# Mutating a minibinder against apulose-4-phosphate transketolase subunit A

The target is subunit A of apulose-4-phosphate transketolase, or possibly one domain of it.

Target sequence: MKKFDAVRVRKTILDMAFAGSTVHIGCAFSIVELLAVLYRNHLNFDAKDPHAAHRDYMVLSKGHGVMAQYACLHEIGWLSDEEMHTYFGNGTRLKGLADAHVPGVEVTAGSLGHGLSVGVGLALGAKMNKTEQMCYALVGDGELNEGTIWEASLFAAQFKLDNLVVIVDVNGFQAMGTTDEVISLGDIEAKFRAFDFEAVSIDGHDEAAIDSAYRDFKSSKNGKPKALIAKTVKGKGVSFMEHDNIWHYTRLNPQTYEAAITELGERA

The binder is a 69-residue miniprotein.

Starting sequence: GEEEKIEAMRKNPELVRERTRRIFRGSFAEAMFDFIMEVLQRDDPSSKPLAKFIVRLFEENDPEFKKLL

Modelled complex:
């Protein structure tokens, strides 16, 4: 059985979203392969101790994707089946945005504003402690319109944080489709290179390409921070959700849940 | 030791903000201050190595920091 299997992770997300009667399935689906490959092959963690001092850091700044992270933490064994069914409920620590009380979540993303800044701080700490710890920060493409991202990037390059990997989820559906601002896919890689990052662009659903990029970045100790520009499909994995922005705002009902689960089973 | 410094920083967030601004600058410094305070104010086992890093960050990059606590 493959650890962090993308179909199983997507089924877990559907179960969470259905149980919690919540939205943002499409946002979670776009990053499944990015997180699955990371946790499967590259993130150093101790399954028996989520607080292990030697652990790599994963910061999910794309808050609407949090169900994908929770599904990975559940696969590790840090979240029980029962707790997963409390998602978005009263009194749960499994909120709609990452919460640092959840094992495997380093900081509460919603209260900090920008997960890349957190990732820079963690990467700097690892360098000052002279460890081999890596820090991975996943951001949405909409976050790149915020000046703080580029200030953090300037700092990362100045301090030669080659243990920092910025994963940019580029799904083509900007959060503000009503504004005329659009980030060109070609410009994102060039922007990071201009900020003295090592940057590559890949298909964000191609697990082999993802695996190779993480491996190459981890081995590259050239004093440059890393940027993985991952082109993704919002709602990837279920045909009626793909490229359809309505699934940013739509709750599952029993019929659409069953249809999605059935389609995922056919893709296994 | 380090635990005393962590507690002193918890009790004096405006001093921590001021010193953070000297290290990082701009809106990034504000994001870093929020991160630093979240780390310092957590009381679970995962916070201890991070809080020690925060103490070291200030000690290595702000030579007057110890005198101000």
């Amino acid at each position: 059985m493959k650890k962090f299997d993308a179909v199983r992770v997507r089924k877990t997300i559907l179960d969470m979203a259905f149980a919690g009667s919540t939205v943002h399935i499409g946002c979670a689906f776009s990053i499944v392969e990015l997180l699955a490959v990371l946790y499967r092959n590259h993130l150093n963690f101790d399954a028996k101790d989520p607080h292990a001092a030697h652990r790599d850091y994963m910061v999910l700044s794309k808050g609407h994707g949090v169900m994908a992270q929770y599904a990975c933490l559940h696969e590790i064994g840090w979240l029980s089946d029962e707790e997963m069914h409390t998602y978005f409920g009263n009194g749960t620590r499994l909120k709609g945005l990452a919460d640092a009380h959840v094992p495997g979540v380093e900081v509460t993303a919603g209260s900090l504003g920008h997960g890349l800044s957190v990732g820079v701080g963690l990467a700097l700490g690892a360098k000052m402690n002279k460890t081999e710890q890596m820090c991975y920060a996943l951001v949405g493409d909409g976050e790149l319109n915020e000046g703080t991202i580029w200030e953090a990037s300037l700092f990362a390059a100045q301090f030669k944080l080659d243990n920092l990997v910025v994963i940019v989820d580029v799904n083509g559906f900007q959060a503000m489709g009503t504004t005329d601002e659009v980030i060109s896919l070609g410009d994102i890689e060039a922007k990071f290179r201009a900020f003295d990052f090592e940057a590559v662009s890949i298909d964000g659903h191609d697990e082999a390409a993802i695996d190779s990029a993480y491996r190459d970045f981890k081995s590259s100790k050239n004093g440059k921070p890393k940027a993985l520009i991952a082109k993704t499909v919002k709602g990837k994995g279920v045909s009626f959700m793909e490229h359809d922005n309505i699934w940013h705002y739509t709750r599952l009902n029993p019929q659409t849940y069953e249809a999605a689960i059935t389609e995922l089973g056919e893709r296994a | 030791g380090e635990e005393e410094k962590i507690e002193a920083m918890r009790k004096n967030p405006e001093l921590v903000r001021e010193r953070t601004r000297r290290i990082f600058r701009g809106s990034f410094a504000e994001a870093m201050f929020d991160f630093i305070m979240e780390v310092l104010q957590r009381d679970d086992p995962s916070s201890k190595p991070l809080a020690k890093f925060i103490v070291r960050l200030f000690e290595e990059n702000d030579p007057e920091f110890k005198k101000l606590l």

The site is mostly helical. One stretch of the target supplies S117, V118, V120, G121, L122, L124, G125, M128 and N129, and another supplies T148, E151, A152 and F155. Loop residues such as H51, R55 and E106 complete it. The binder faces this surface mainly with its third and fourth helices.

All structures and binding outcomes here are computed, with nothing measured. Each variant is made from the incumbent, the best design so far, and compared with it. Mutations are always in the binder.

## F24A+F35K+S46N

Is F24A+F35K+S46N a gain, a loss or neutral for binding? A predicted loss. In the starting design, F24 rests on the target's F155, F35 on V107, V118, G121 and L122, and S46 on H51. The variant has no reliable pose. Removing a ring and putting a charge against a greasy patch could both hurt, but their effects cannot be separated from that of S46N.

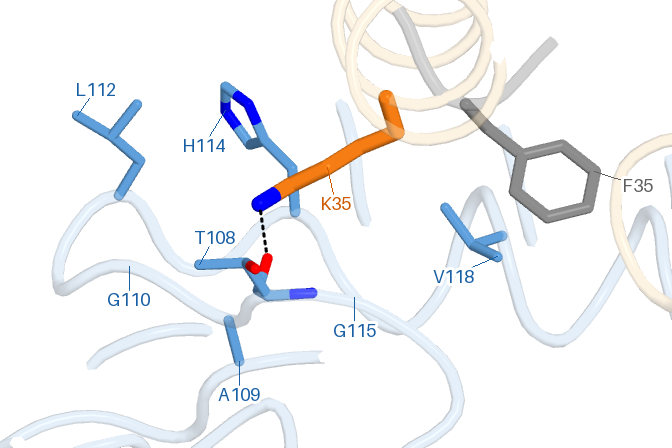
F35K near target L112, H114 and V118, with the old side chain gray, the new one orange and target residues blue. Dashes in these pictures mark polar contacts in a single prediction; some don't hold up in repeat predictions, and the text doesn't count them.

## S27L+R42F+F53R

How should S27L+R42F+F53R bind relative to the incumbent? Probably less well. S27 hydrogen-bonds to the target's T148 and E151, R42 bonds to the backbone of E106, and F53 lies across G121, L124, G125 and M128. The model cannot place the variant with confidence. Each mutation reverses a side chain's polarity, so any could be a mismatch.

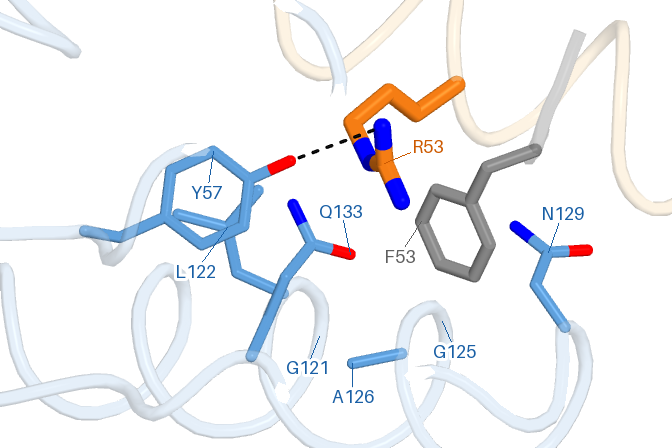
F53R near target G121, L122, G125 and N129.

## F28Y+R42K

What does F28Y+R42K do to affinity? It is predicted to lower it. The binder's F28 nestles among target S117, V120, A152 and F155, while R42 reaches E106. Adding a hydroxyl to one and shortening the other look like mild changes, yet no dependable pose emerges. Either could be responsible.

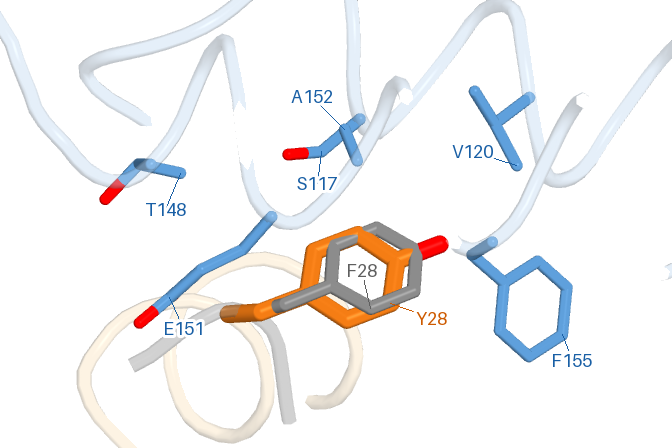
F28Y among target S117, V120, A152 and F155.

## S46L+E60V

Would S46L+E60V leave binding unaffected? No, predicted binding drops. S46 sits against the target's H51, E60 only grazes M128, and the variant's placement is uncertain. Leucine may be too bulky or greasy for the polar loop around H51, though valine is also a poor helix former.

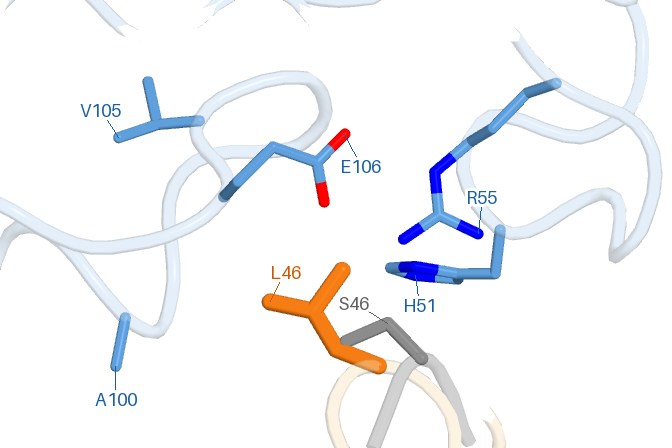
S46L near target H51, R55 and E106.

## F35L+N61Q

Is F35L+N61Q predicted to be the better binder? No, it comes out worse, without a settled pose. N61 has no lasting contact with the target, so suspicion falls on F35L. Leucine may cover the V118 and L122 patch less fully than a ring, although this pair cannot prove it.

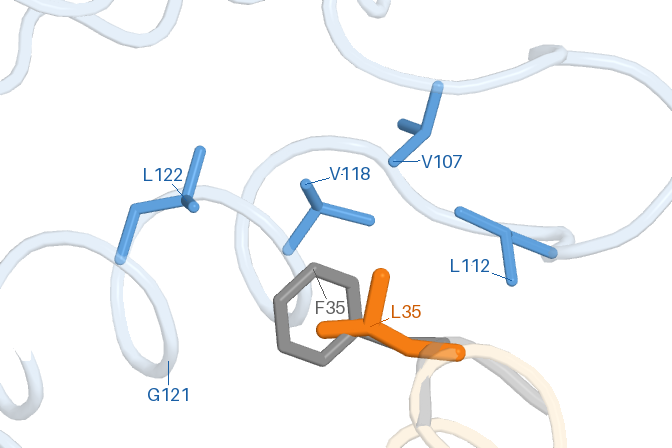
F35L near target V107, V118, G121 and L122.

## R42K+F53Y

Is R42K+F53Y better, worse or a tie? Far better, by prediction. K42 keeps the hydrogen bond to the backbone of target E106. Y53 keeps the old ring's contacts with G121, L124, G125 and M128 and adds a hydrogen bond to the G121 backbone. Elsewhere, the binder's S27 loses its side-chain bond to E151.

Glycines leave a helix's backbone exposed, which plausibly suits a flat ring tipped with a hydroxyl. That makes Y53 the likelier source of the gain, though it is not tested alone. Both mutations enter the incumbent.

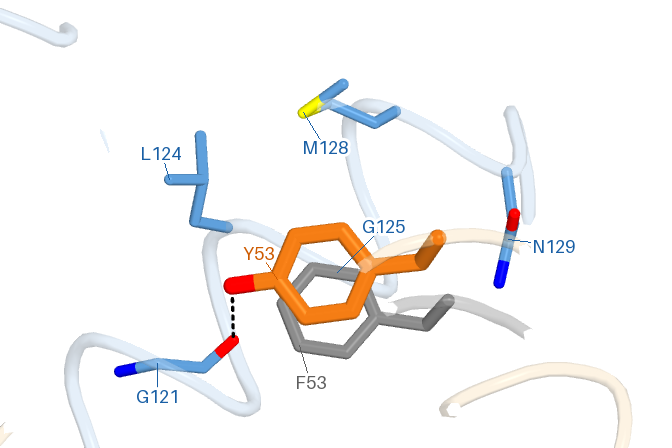
F53Y near target G121, L124, G125 and M128.

## F28M

Does F28M count as a gain, a loss or neutral? A large predicted loss. Methionine still touches target S117, V120, A152 and F155, but the packing and backbone hydrogen bond with E151 disappear. Other contacts shift: the binder's F24 gains G121 and L124 and S27 regains its side-chain bond to E151, while F35 loses G121, E38 loses V107 and K42 releases E106. A flexible chain apparently seats the binder less well than a rigid ring.

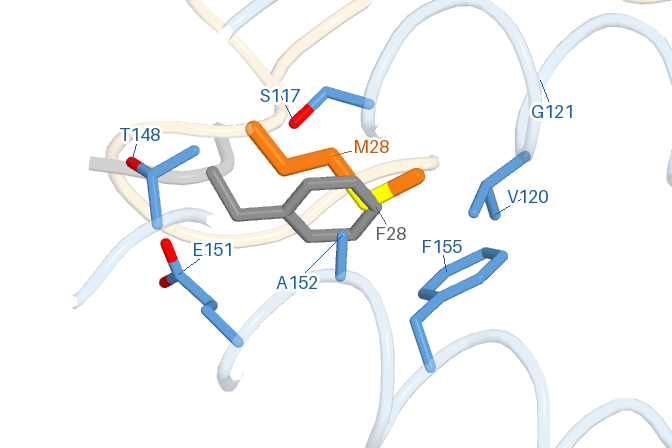
F28M among target S117, V120, E151, A152 and F155.

## F28Y

What is expected of F28Y on its own? Much weaker binding, with no trustworthy pose. This time the only change is a hydroxyl on the ring that fits between target V120, A152 and F155. The pocket seems to lack either room or a partner for it, which may also explain the earlier F28Y+R42K result.

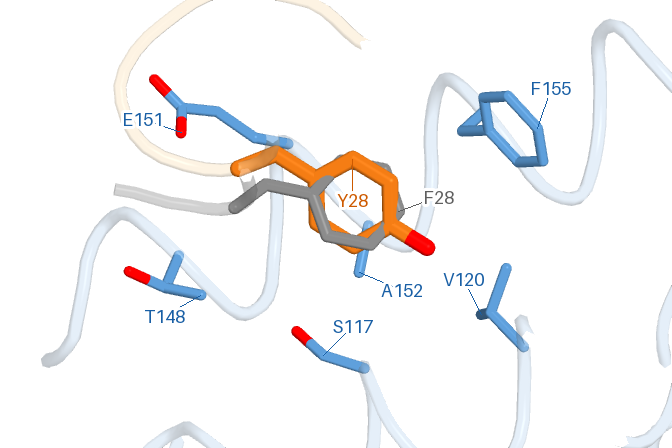
F28Y near target V120, T148, A152 and F155.

## D34Q+E38A+E60D

How does D34Q+E38A+E60D change affinity? Predicted affinity falls sharply. E38 lies against the target's V107 and hydrogen-bonds to the side chain and backbone of T108, while D34 and E60 merely brush H114 and M128. Alanine cannot make those side-chain bonds, but with three mutations and no clear pose, the cause stays open.

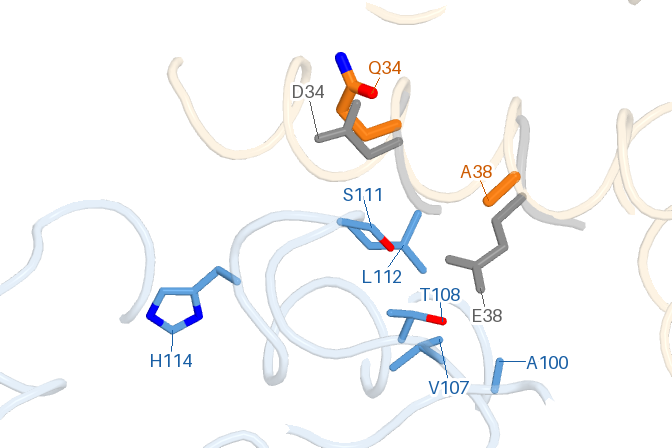
E38A and D34Q near target V107, T108, L112 and H114.

## R19E

Is binding indifferent to R19E? No, it is predicted to rise. Position 19 is on the binder's second helix, and neither residue holds a contact with the target. Elsewhere, L57 picks up target L124, while M32 and Y53 stop packing against G121. These shifts do not explain the gain, and the charge reversal may act indirectly. R19E is carried forward.

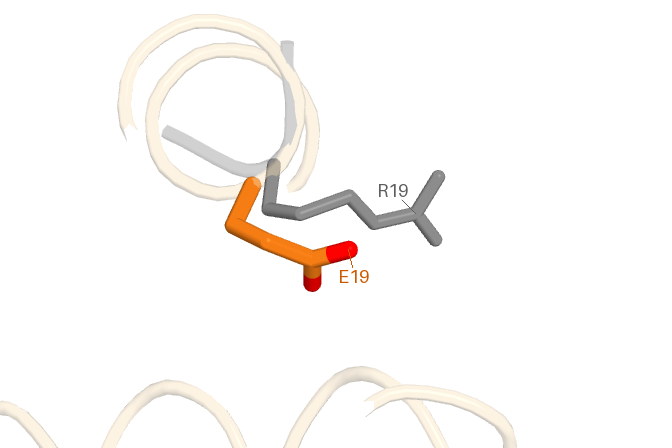
R19E, with no target residue close enough to be drawn.

## S27G+F35L

Does the model favor S27G+F35L over the incumbent? No, it predicts far worse binding and cannot settle on a pose. Before mutation, S27 makes a backbone hydrogen bond with target E151 and F35 covers V107, V118, G121 and L122. Glycine may loosen the third helix. F35L has now appeared in two losing variants, which suggests that the ring matters without isolating it.

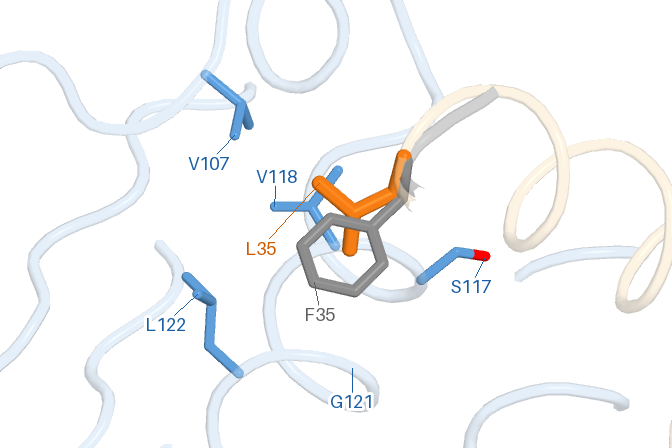
F35L, laid onto the earlier design's pose, near target V107, V118, G121 and L122.

## F28E

Does F28E win, lose or tie? It loses heavily in the prediction, and no convincing pose remains. Glutamate replaces the ring with a negative charge in a largely nonpolar pocket, beside the target's own E151. Together with the methionine and tyrosine results, this suggests that the pocket selects for both shape and hydrophobicity.

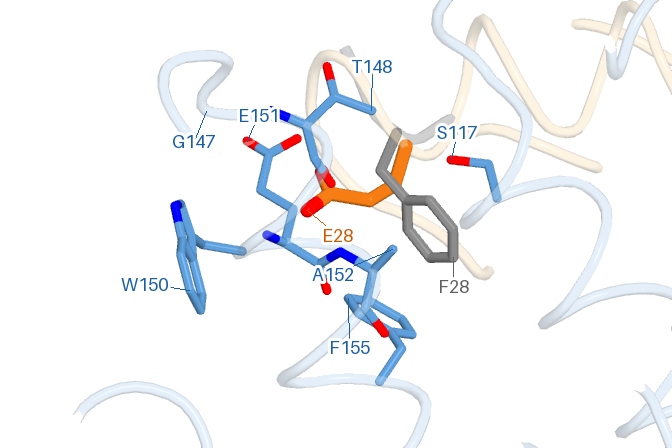
F28E, laid onto the earlier design's pose, near target S117, E151, A152 and F155.

## E38D+P49A

Gain, loss or neutral for E38D+P49A? A large computed loss. The shorter D38 gives up target V107 and T108 and touches L112 instead. A49 loses the backbone hydrogen bond that P49 makes with N129. The binder's K42 also lets go of E106, and S46 trades packing on H51 for a hydrogen bond to R55. Either mutation could drive this rearrangement.

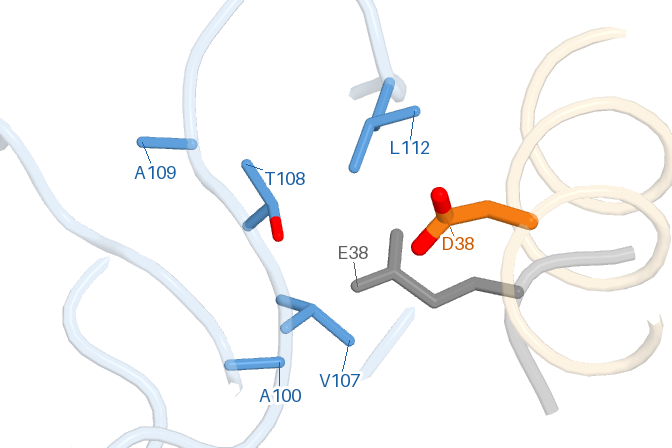
E38D near target V107, T108 and L112.

## E38G+K42R+K52E

Where should E38G+K42R+K52E stand against the incumbent? Ahead of it in predicted binding. G38 abandons target V107 and T108 altogether. R42 keeps the bond to the E106 backbone, despite bringing its positive charge near the target's R55. Position 52 has no stable contact before or after, and the binder's M32 regains G121.

The contacts offer little explanation, and no single mutation can take the credit. Still, the bonds to T108 are dispensable here, so their loss may not be what hurt the E38A and E38D variants. All three mutations are kept, returning position 42 to arginine.

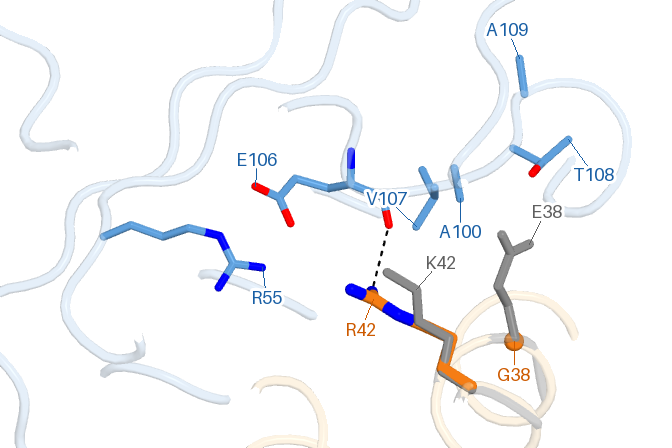
E38G and K42R near target R55, E106, V107 and T108.

## A31F+D34Y+L57M

What happens to affinity with A31F+D34Y+L57M? It is predicted to drop steeply. A31 and D34 only skim the target, whereas F31 presses against S117, E151, A152 and F155, and Y34 against S111, H114, S117 and V118. M57 loses the leucine's hold on L124 and M128, and the binder adopts a different pose. F31 reaches the residues that F28 engages in the incumbent, so the added bulk may displace a better arrangement.

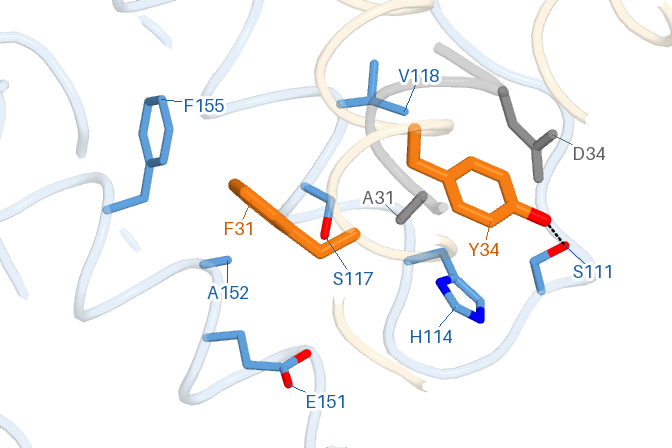
A31F and D34Y near target S111, H114, S117, E151 and F155.

## S46E+L50I+Y53H

Would binding hold steady with S46E+L50I+Y53H? No, a large drop is predicted, with no reliable placement. In the incumbent, S46 hydrogen-bonds to target R55 and the H51 backbone, L50 rests on L122, and Y53 bonds to the G121 backbone. Glutamate is longer than serine, isoleucine branches closer to the backbone than leucine, and histidine has less reach than tyrosine. Any of these could spoil the fourth helix's fit.

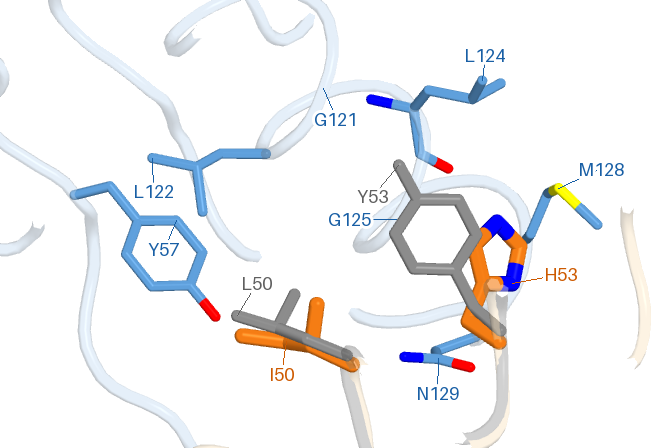
Y53H and L50I, laid onto the earlier design's pose, near target G121, L122, G125 and M128.

## What the target wants

The best design carries R19E+E38G+K52E+F53Y. It is predicted to bind far better than the start, with a confidently modelled interface.

Final sequence: GEEEKIEAMRKNPELVREETRRIFRGSFAEAMFDFIMGVLQRDDPSSKPLAEYIVRLFEENDPEFKKLL

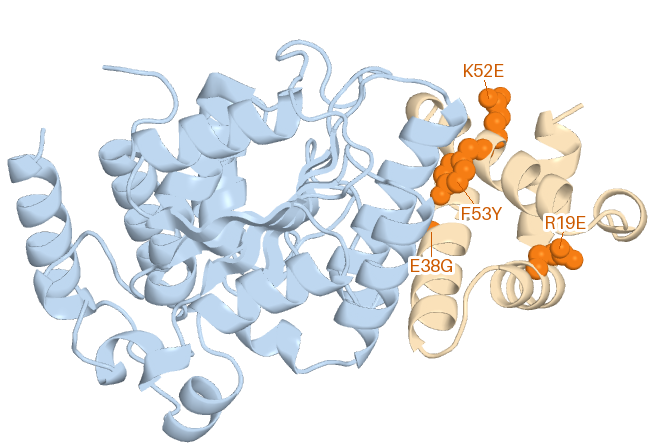
The final complex, with the target pale blue, the binder pale orange and side chains that differ from the start as orange spheres.

The predictions favor a hydrophobic core with aromatic anchors. The clearest preference is phenylalanine at binder position 28, against target V120, A152 and F155, where methionine, tyrosine and glutamate each do far worse. Tyrosine suits position 53, lying over L124, G125 and M128 and bonding to the G121 backbone. F35 covers V118, G121 and L122, with F24, M32, L50 and L57 completing the nonpolar face, though none of these is tested alone.

Around that core, the favored design keeps a small polar S27 for target T148 and E151, and S46 for H51 and R55. Arginine or lysine at 42 reaches the E106 backbone, while P49 and R56 bond to N129. Glutamate is favored at 19 for unclear reasons, and G38 and E52 are accepted together without steady target contacts.

The predictions argue against replacing F28 and, less firmly, against putting charges on the hydrophobic face, shrinking F35, enlarging S46 or crowding positions 31 and 34 with rings.